# Designing a minibinder for the ribonuclease P protein component

The target is the ribonuclease P protein component from Pseudomonadota.

Target sequence: MNGVPDTQPRSRFPRHKRLLTASDYQRVFQQPQKSGGRALTVLARPSGWELARLGLAIPRKQIRRAVERNRVKRLIRESFRRHQDLLRGLDVVVIGRSELAKKNTQGVFECLENHWRRVSDRCRGRGTC

Starting binder: HPSEEKYENGKLYLEALSDKVEGNPVLEALYEEAEKYKDKDREAFMKALQILLNGIKKVEKQQ

Nothing here was tested at the bench: every structure and every effect on binding is a model's prediction.

1. What does A16→I do to the starting binder, our first template? A16 sits in helix 1, against the target's F29 and I95. Prediction: the edit is neutral, and the template stays. Isoleucine keeps those contacts and also reaches target Y25 and A57. However, binder D19 and K20 lose their hydrogen bonds to the target backbone, which may cancel the gain from extra packing.

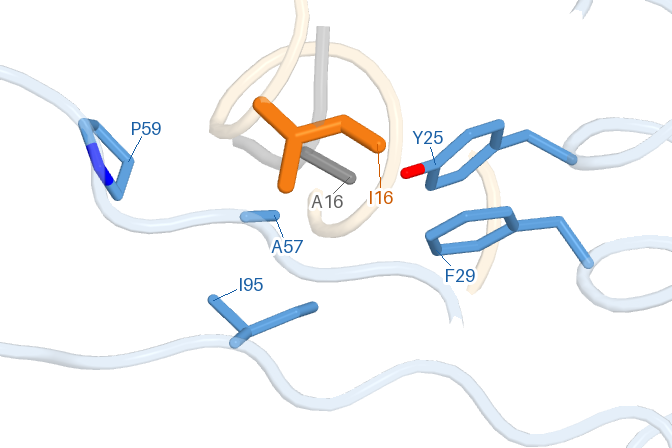
A16→I beside target Y25, F29, A57 and I95, with the old side chain gray, the new one orange and target residues blue. The close-ups each come from a single predicted structure, whose polar contacts are dashed; the discussion ignores those that don't recur across predictions.

2. How does E15→P + K57→M fare? In helix 1, E15 lies against target I95 and forms a salt bridge with R97; in helix 3, K57 touches target S23 and hydrogen-bonds to Q26. Prediction: affinity decreases sharply, and the design is dropped. The model cannot place the binder reliably. Proline removes the charge and tends to break helices, making it a natural suspect, though the edits are not tested apart.

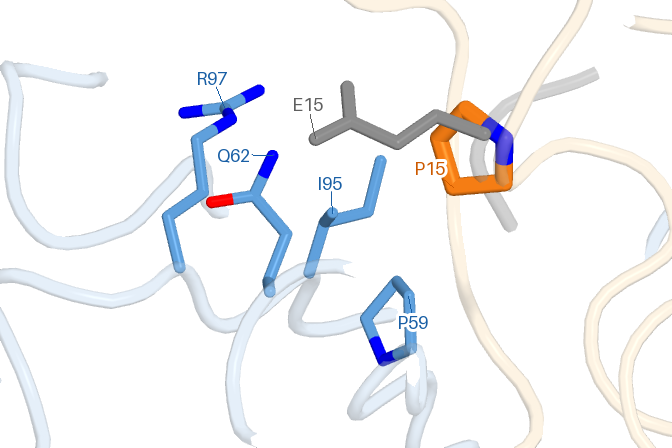
E15→P overlaid on the template's pose, near target I95 and R97.

3. What happens with L53→V? This helix 3 leucine rests against target Q26. Prediction: the design binds more tightly and becomes the template. Valine only grazes Q26, while binder D19 shifts its hydrogen bond from the backbone of target I58 to that of R60. A shorter side chain may let the binder settle differently, but the contacts offer no clear explanation.

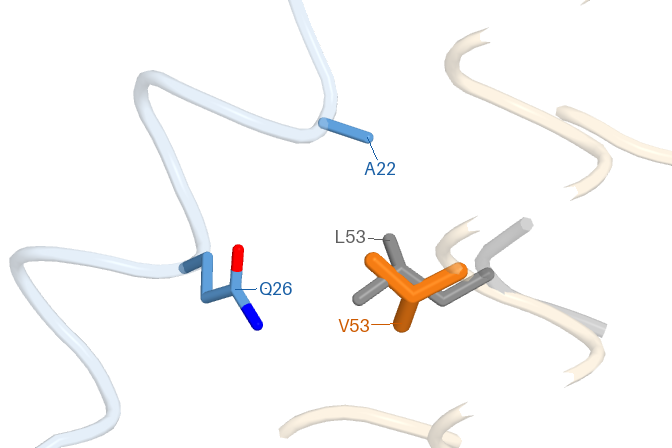
L53→V with target A22 and Q26.

4. What about L12→M + I56→S? L12, in helix 1, nestles against target F29 and I95, and I56, in helix 3, touches target A22. Prediction: the pair is strongly deleterious, so the template is unchanged. No dependable binding pose emerges. Methionine is more flexible than leucine and serine gives up a hydrophobic surface, so either could loosen the fit.

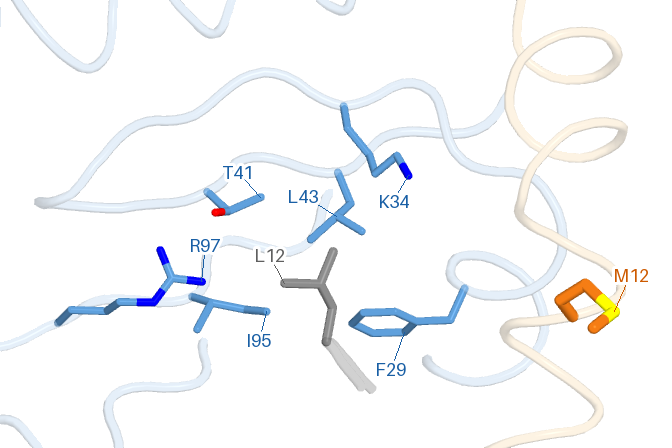
L12→M superimposed on the template's pose, near target F29, L43 and I95.

5. Where does Y13→V + E22→Y lead? Y13, in helix 1, lies across target Y25, Q26 and F29 and hydrogen-bonds to the backbone of A22 and Q26. The binder's E22, in a loop, makes a salt bridge with target R60. Prediction: affinity is much lower, and neither edit is kept. Valine retains only F29, and the new tyrosine touches and hydrogen-bonds to R60 without pairing its charge. Both the thinner packing and the missing salt bridge could contribute.

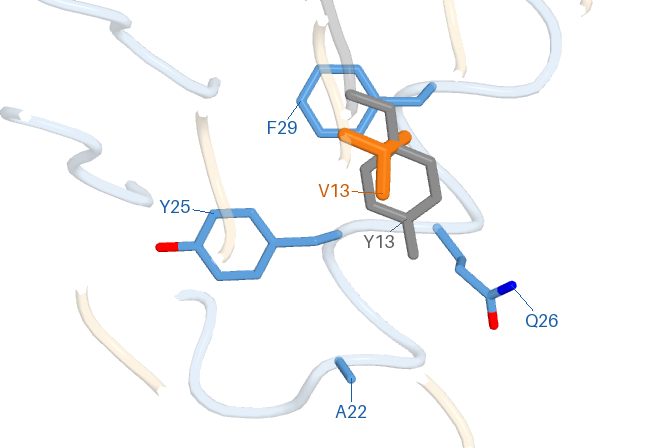
Y13→V facing target A22, Y25, Q26 and F29.

6. What is the effect of L12→A + K57→M? L12 contacts target F29 and I95, while K57 meets target S23 and hydrogen-bonds to Q26. Prediction: the modelled interface deteriorates badly, and the template stands. Alanine still touches F29 but falls short of I95. Methionine lies against target A22 and S23 without the hydrogen bond, and binder D19 lets go of the target's R60 backbone. Lost hydrophobic bulk at position 12 is a plausible cause, although two things change at once.

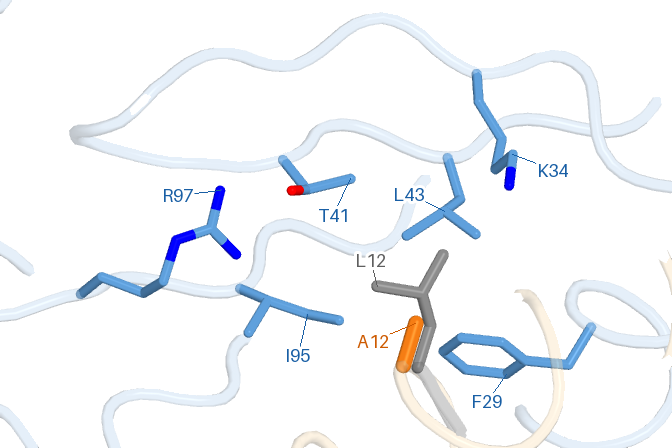
L12→A with target F29, L43 and I95.

7. What does L12→S do alone? It replaces the same leucine that sits against target F29 and I95. Prediction: the design binds far more weakly and is discarded. The model finds no convincing placement for it. With no second edit involved, the loss belongs to position 12. A small polar side chain probably cannot cover this greasy patch, and burying a hydroxyl without a partner is costly.

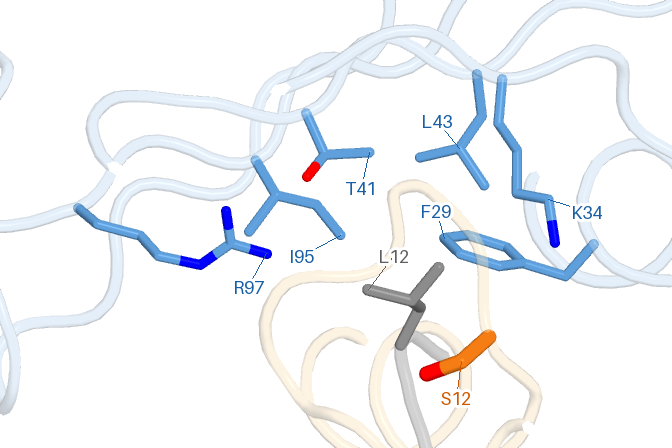
L12→S overlaid on the template's pose, near target F29, L43 and I95.

8. How does the binder respond to E15→K? The glutamate touches target I95 and pairs with R97. Prediction: affinity decreases steeply, so E15 stays. Lysine still reaches I95, but the salt bridge is gone, as is binder D19's hydrogen bond to the target's R60 backbone. Placing a positive charge beside arginine likely turns attraction into repulsion.

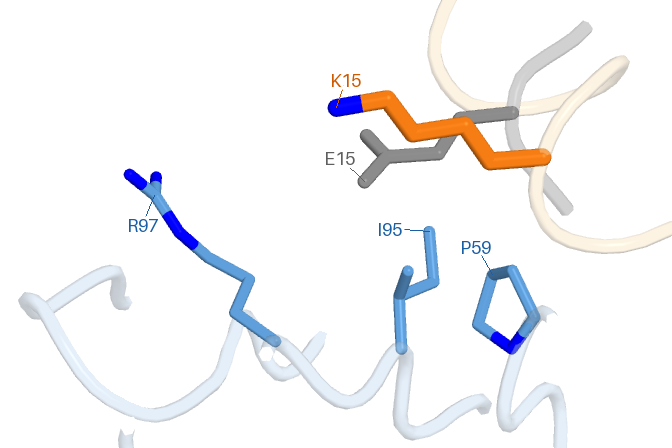
E15→K with target P59, I95 and R97.

9. What follows from N9→W? N9, early in helix 1, touches target P32 and hydrogen-bonds to K34. Prediction: the edit is deleterious and is not carried forward. Tryptophan spreads over target P32, K34 and L43 but loses the hydrogen bond. Farther along the helix, binder D19 trades its bond to the target's R60 backbone for a salt bridge with K73. The bulky ring may nudge the helix out of position, so more contact need not mean a better fit.

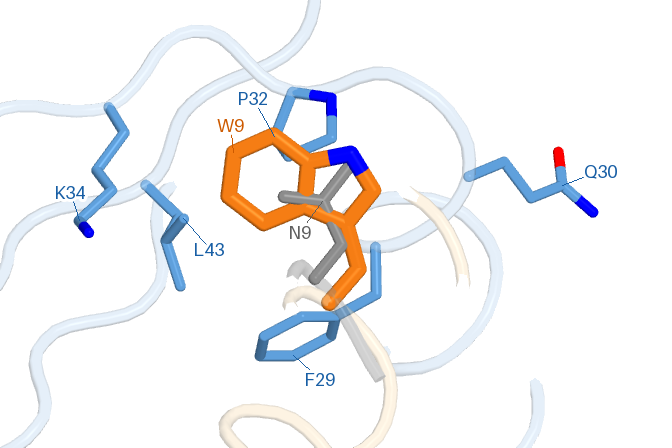
N9→W beside target P32, K34 and L43.

10. And E5→Y? This glutamate near the start of helix 1 only brushes target P32 and K34. Prediction: affinity is lower, and the template is retained. Tyrosine makes just a glancing contact with target Q30. Such faint contacts explain little, though removing a negative charge near K34 might matter.

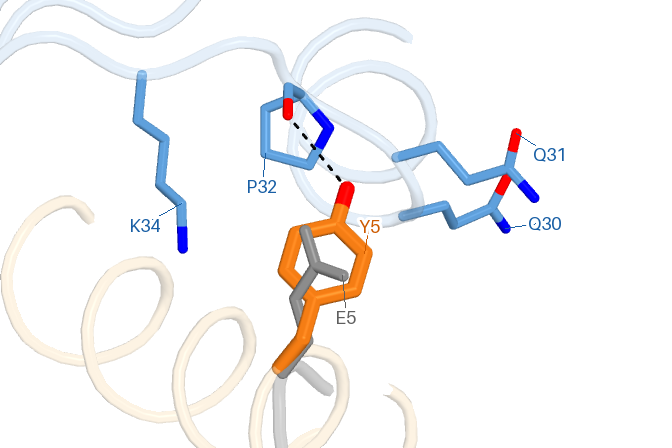
E5→Y near target Q30, P32 and K34.

11. What comes of Y13→L + D19→N? Y13 covers target Y25, Q26 and F29 and hydrogen-bonds to the target backbone. D19, late in helix 1, touches target P59 and R60, forming both a backbone hydrogen bond and a salt bridge with the latter. Prediction: the modelled interface improves, and this is the new template. Leucine gives up the hydrogen bonds but keeps Y25, Q26 and F29, suggesting that reach, which valine lacked, is what matters here. N19 bonds to the backbone of target I58, and binder Q50 gains a hydrogen bond to target Q26. Neither edit can take the credit alone.

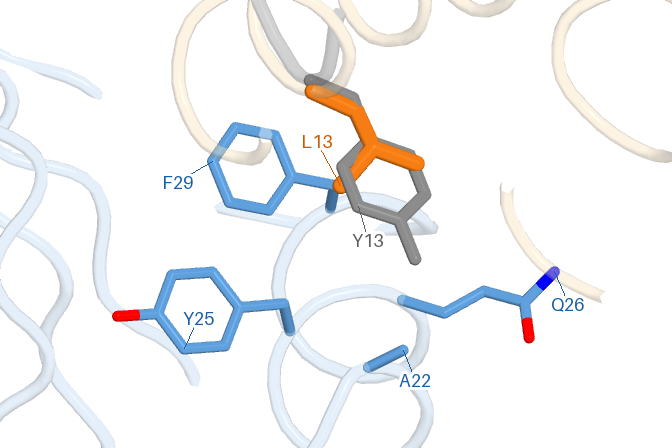
Y13→L against target Y25, Q26 and F29.

12. What does V26→E + K57→A change? The binder's V26, in helix 2, has no lasting contact with the target, whereas K57 touches target S23 and hydrogen-bonds to Q26. Prediction: affinity is essentially unchanged, and the template stays. The new glutamate remains off the interface, and alanine merely skims target A22 and S23. Binder E32 loses its salt bridge to target K61, while binder L17 and V53 pick up packing on target A22 and Q26. The lysine's hydrogen bond appears dispensable.

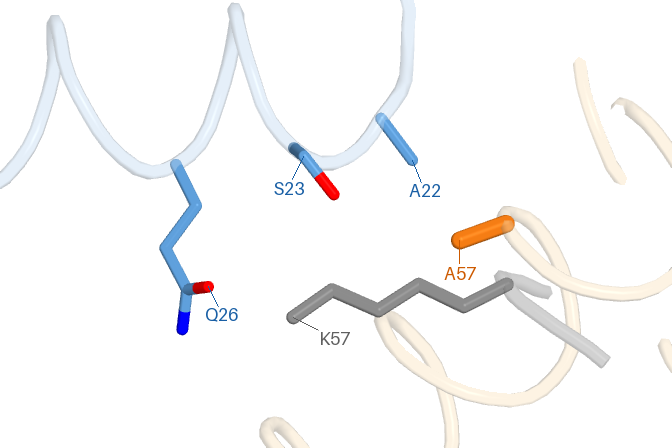
K57→A with target A22, S23 and Q26.

13. How does N9→D + A16→N turn out? N9 touches target P32 and hydrogen-bonds to K34, and A16 now rests against target Y25, F29 and I95. Prediction: the design binds much more weakly and is set aside. Its position on the target is too uncertain to read contacts from. A polar amide may suit the hydrophobic site at 16 poorly, unlike the tolerated isoleucine, but N9→D could share the blame.

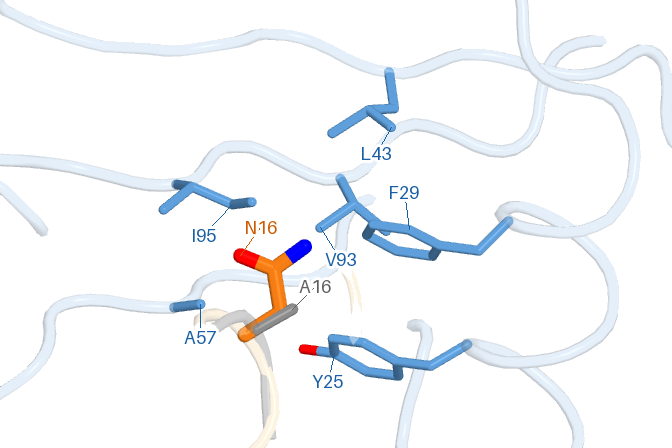
A16→N superimposed on the template's pose, among target Y25, F29 and I95.

14. What happens with K20→E + I56→T? At the end of helix 1, K20 lies along target Y25 and hydrogen-bonds to the backbone of target L20. I56 touches target A22. Prediction: affinity decreases, and both edits are dropped. Glutamate makes no stable contact, threonine hydrogen-bonds to target Q26 instead, and binder L13 slips off target Y25 and Q26. Less hydrophobic packing in this region is a possible reason, whichever edit drives it.

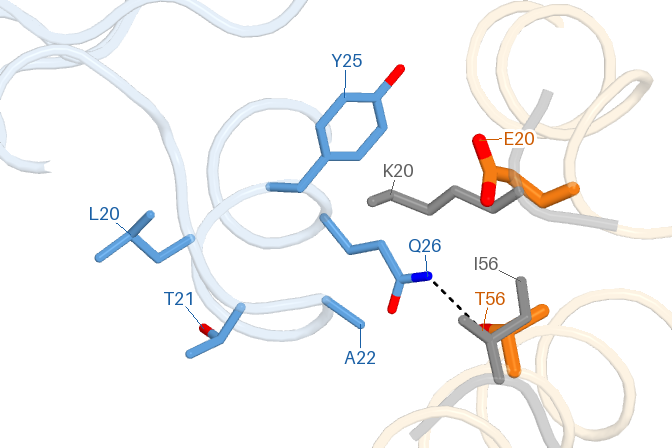
K20→E and I56→T around target L20, A22, Y25 and Q26.

15. What about N19→V + K20→M? These neighbours hydrogen-bond to the backbone of target I58 and L20, respectively, and K20 also leans on target Y25. Prediction: affinity increases, and the design takes over as the template. Valine fits against target A57, I58 and P59, methionine stretches over target T21, A22 and Y25, and binder E22 gains a hydrogen bond to the target's R60 backbone. Nonpolar packing seems to outweigh the lost hydrogen bonds, which compete with water, though each edit's share is unknown.

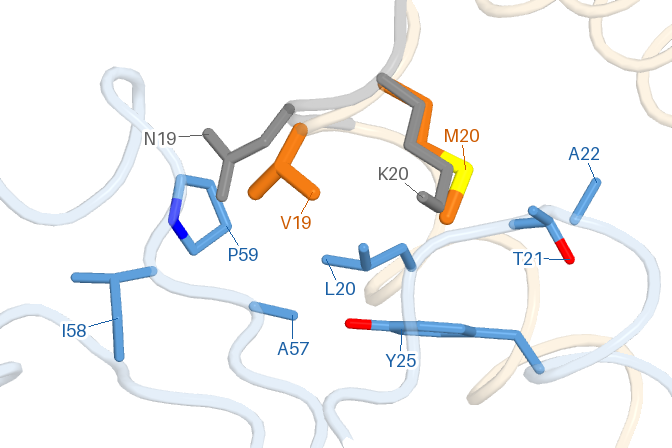
N19→V and K20→M with target T21, A22, Y25, A57, I58 and P59.

16. What does K58→A do? This helix 3 lysine makes no sustained contact with the target. Prediction: the edit is neutral, leaving the template as it is. Alanine does not engage the target either, and both residues suit a helix, so there is probably little to gain or lose.

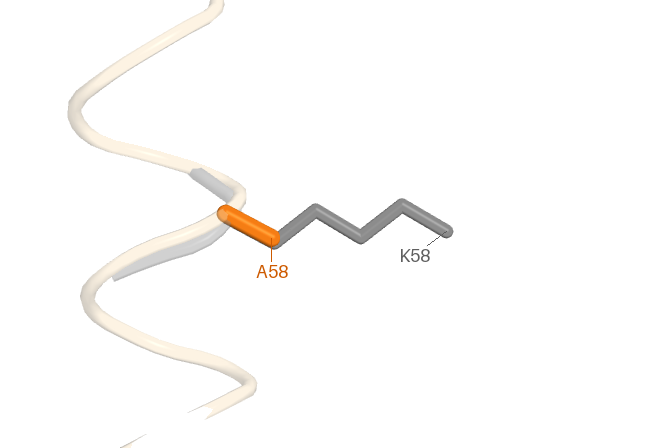
K58→A, with no target residue close enough to show.

17. How does K40→R + K58→A compare? Neither K40, in a binder loop, nor K58 regularly touches the target. Prediction: affinity is about the same, and the edits are not adopted. Both replacements stay clear of the interface. Arginine also preserves the charge at position 40, which likely keeps any disturbance small.

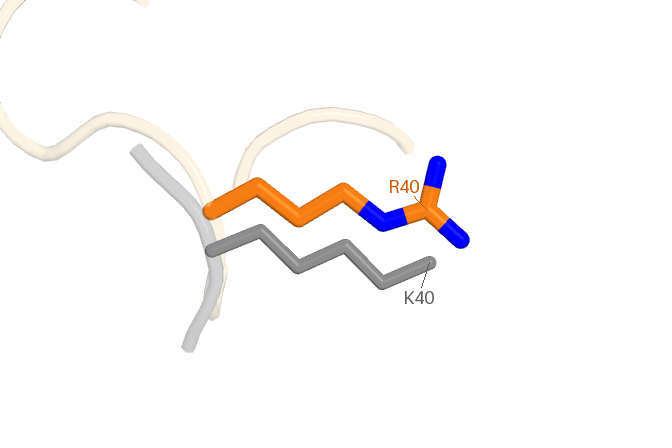
K40→R, with no target residue near enough to draw.

18. What is the effect of E32→K + K57→A? E32, in helix 2, forms a salt bridge with target K61, and K57 contacts target S23 and Q26. Prediction: the pair is neutral, and the template holds. Neither new side chain keeps a regular contact. As in design 12, both interactions can go at little predicted cost, perhaps because they are exposed to water.

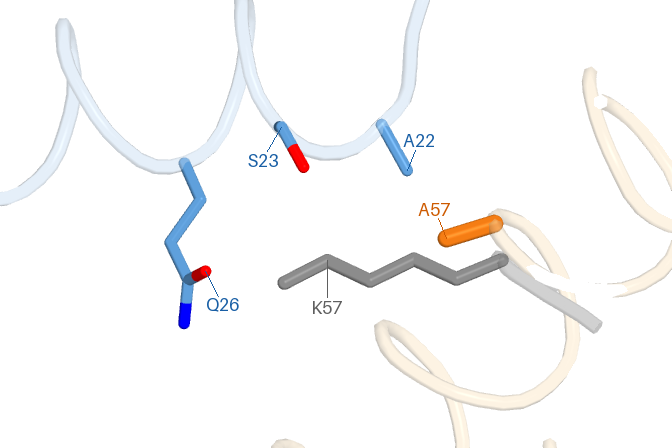
K57→A near target A22, S23 and Q26.

The best design overall is design 15, which differs from the start by Y13→L + D19→V + K20→M + L53→V. It is predicted to bind far more tightly than the starting binder, and its interface is modelled with confidence.

Final binder: HPSEEKYENGKLLLEALSVMVEGNPVLEALYEEAEKYKDKDREAFMKALQILVNGIKKVEKQQ

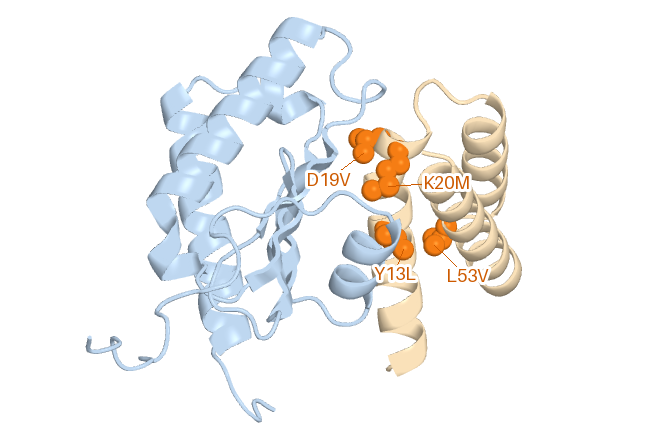
The final complex, with the target pale blue, the binder pale orange and the side chains that differ from the start as orange spheres.

The predictions favor a hydrophobic stripe along binder helix 1. That means leucine at 12 against target F29 and I95, leucine at 13 across target Y25, Q26 and F29, and alanine or isoleucine at 16. Valine at 19 and methionine at 20, tested together, extend the stripe to target A57–P59 and T21, A22 and Y25. On helix 3, valine is preferred to leucine at 53, beside target Q26, and both designs that replace the isoleucine at 56 lose predicted affinity.

Around this core, the predictions favor glutamate at 15 for target R97, asparagine at 9 for target K34, and glutamate over tyrosine at 5. Glutamate at 22, paired with target R60, also seems worth keeping, though it is never edited alone. Binder positions 26, 32, 40 and 58 tolerate the changes tried, and 57 accepts alanine.

The changes to avoid, on these predictions, are a small polar residue at 12, a positive charge at 15 and a bulky aromatic at 9. Alanine or methionine at 12, valine at 13, proline at 15, asparagine at 16, glutamate at 20 and methionine at 57 are also suspect, but each appears only alongside another edit.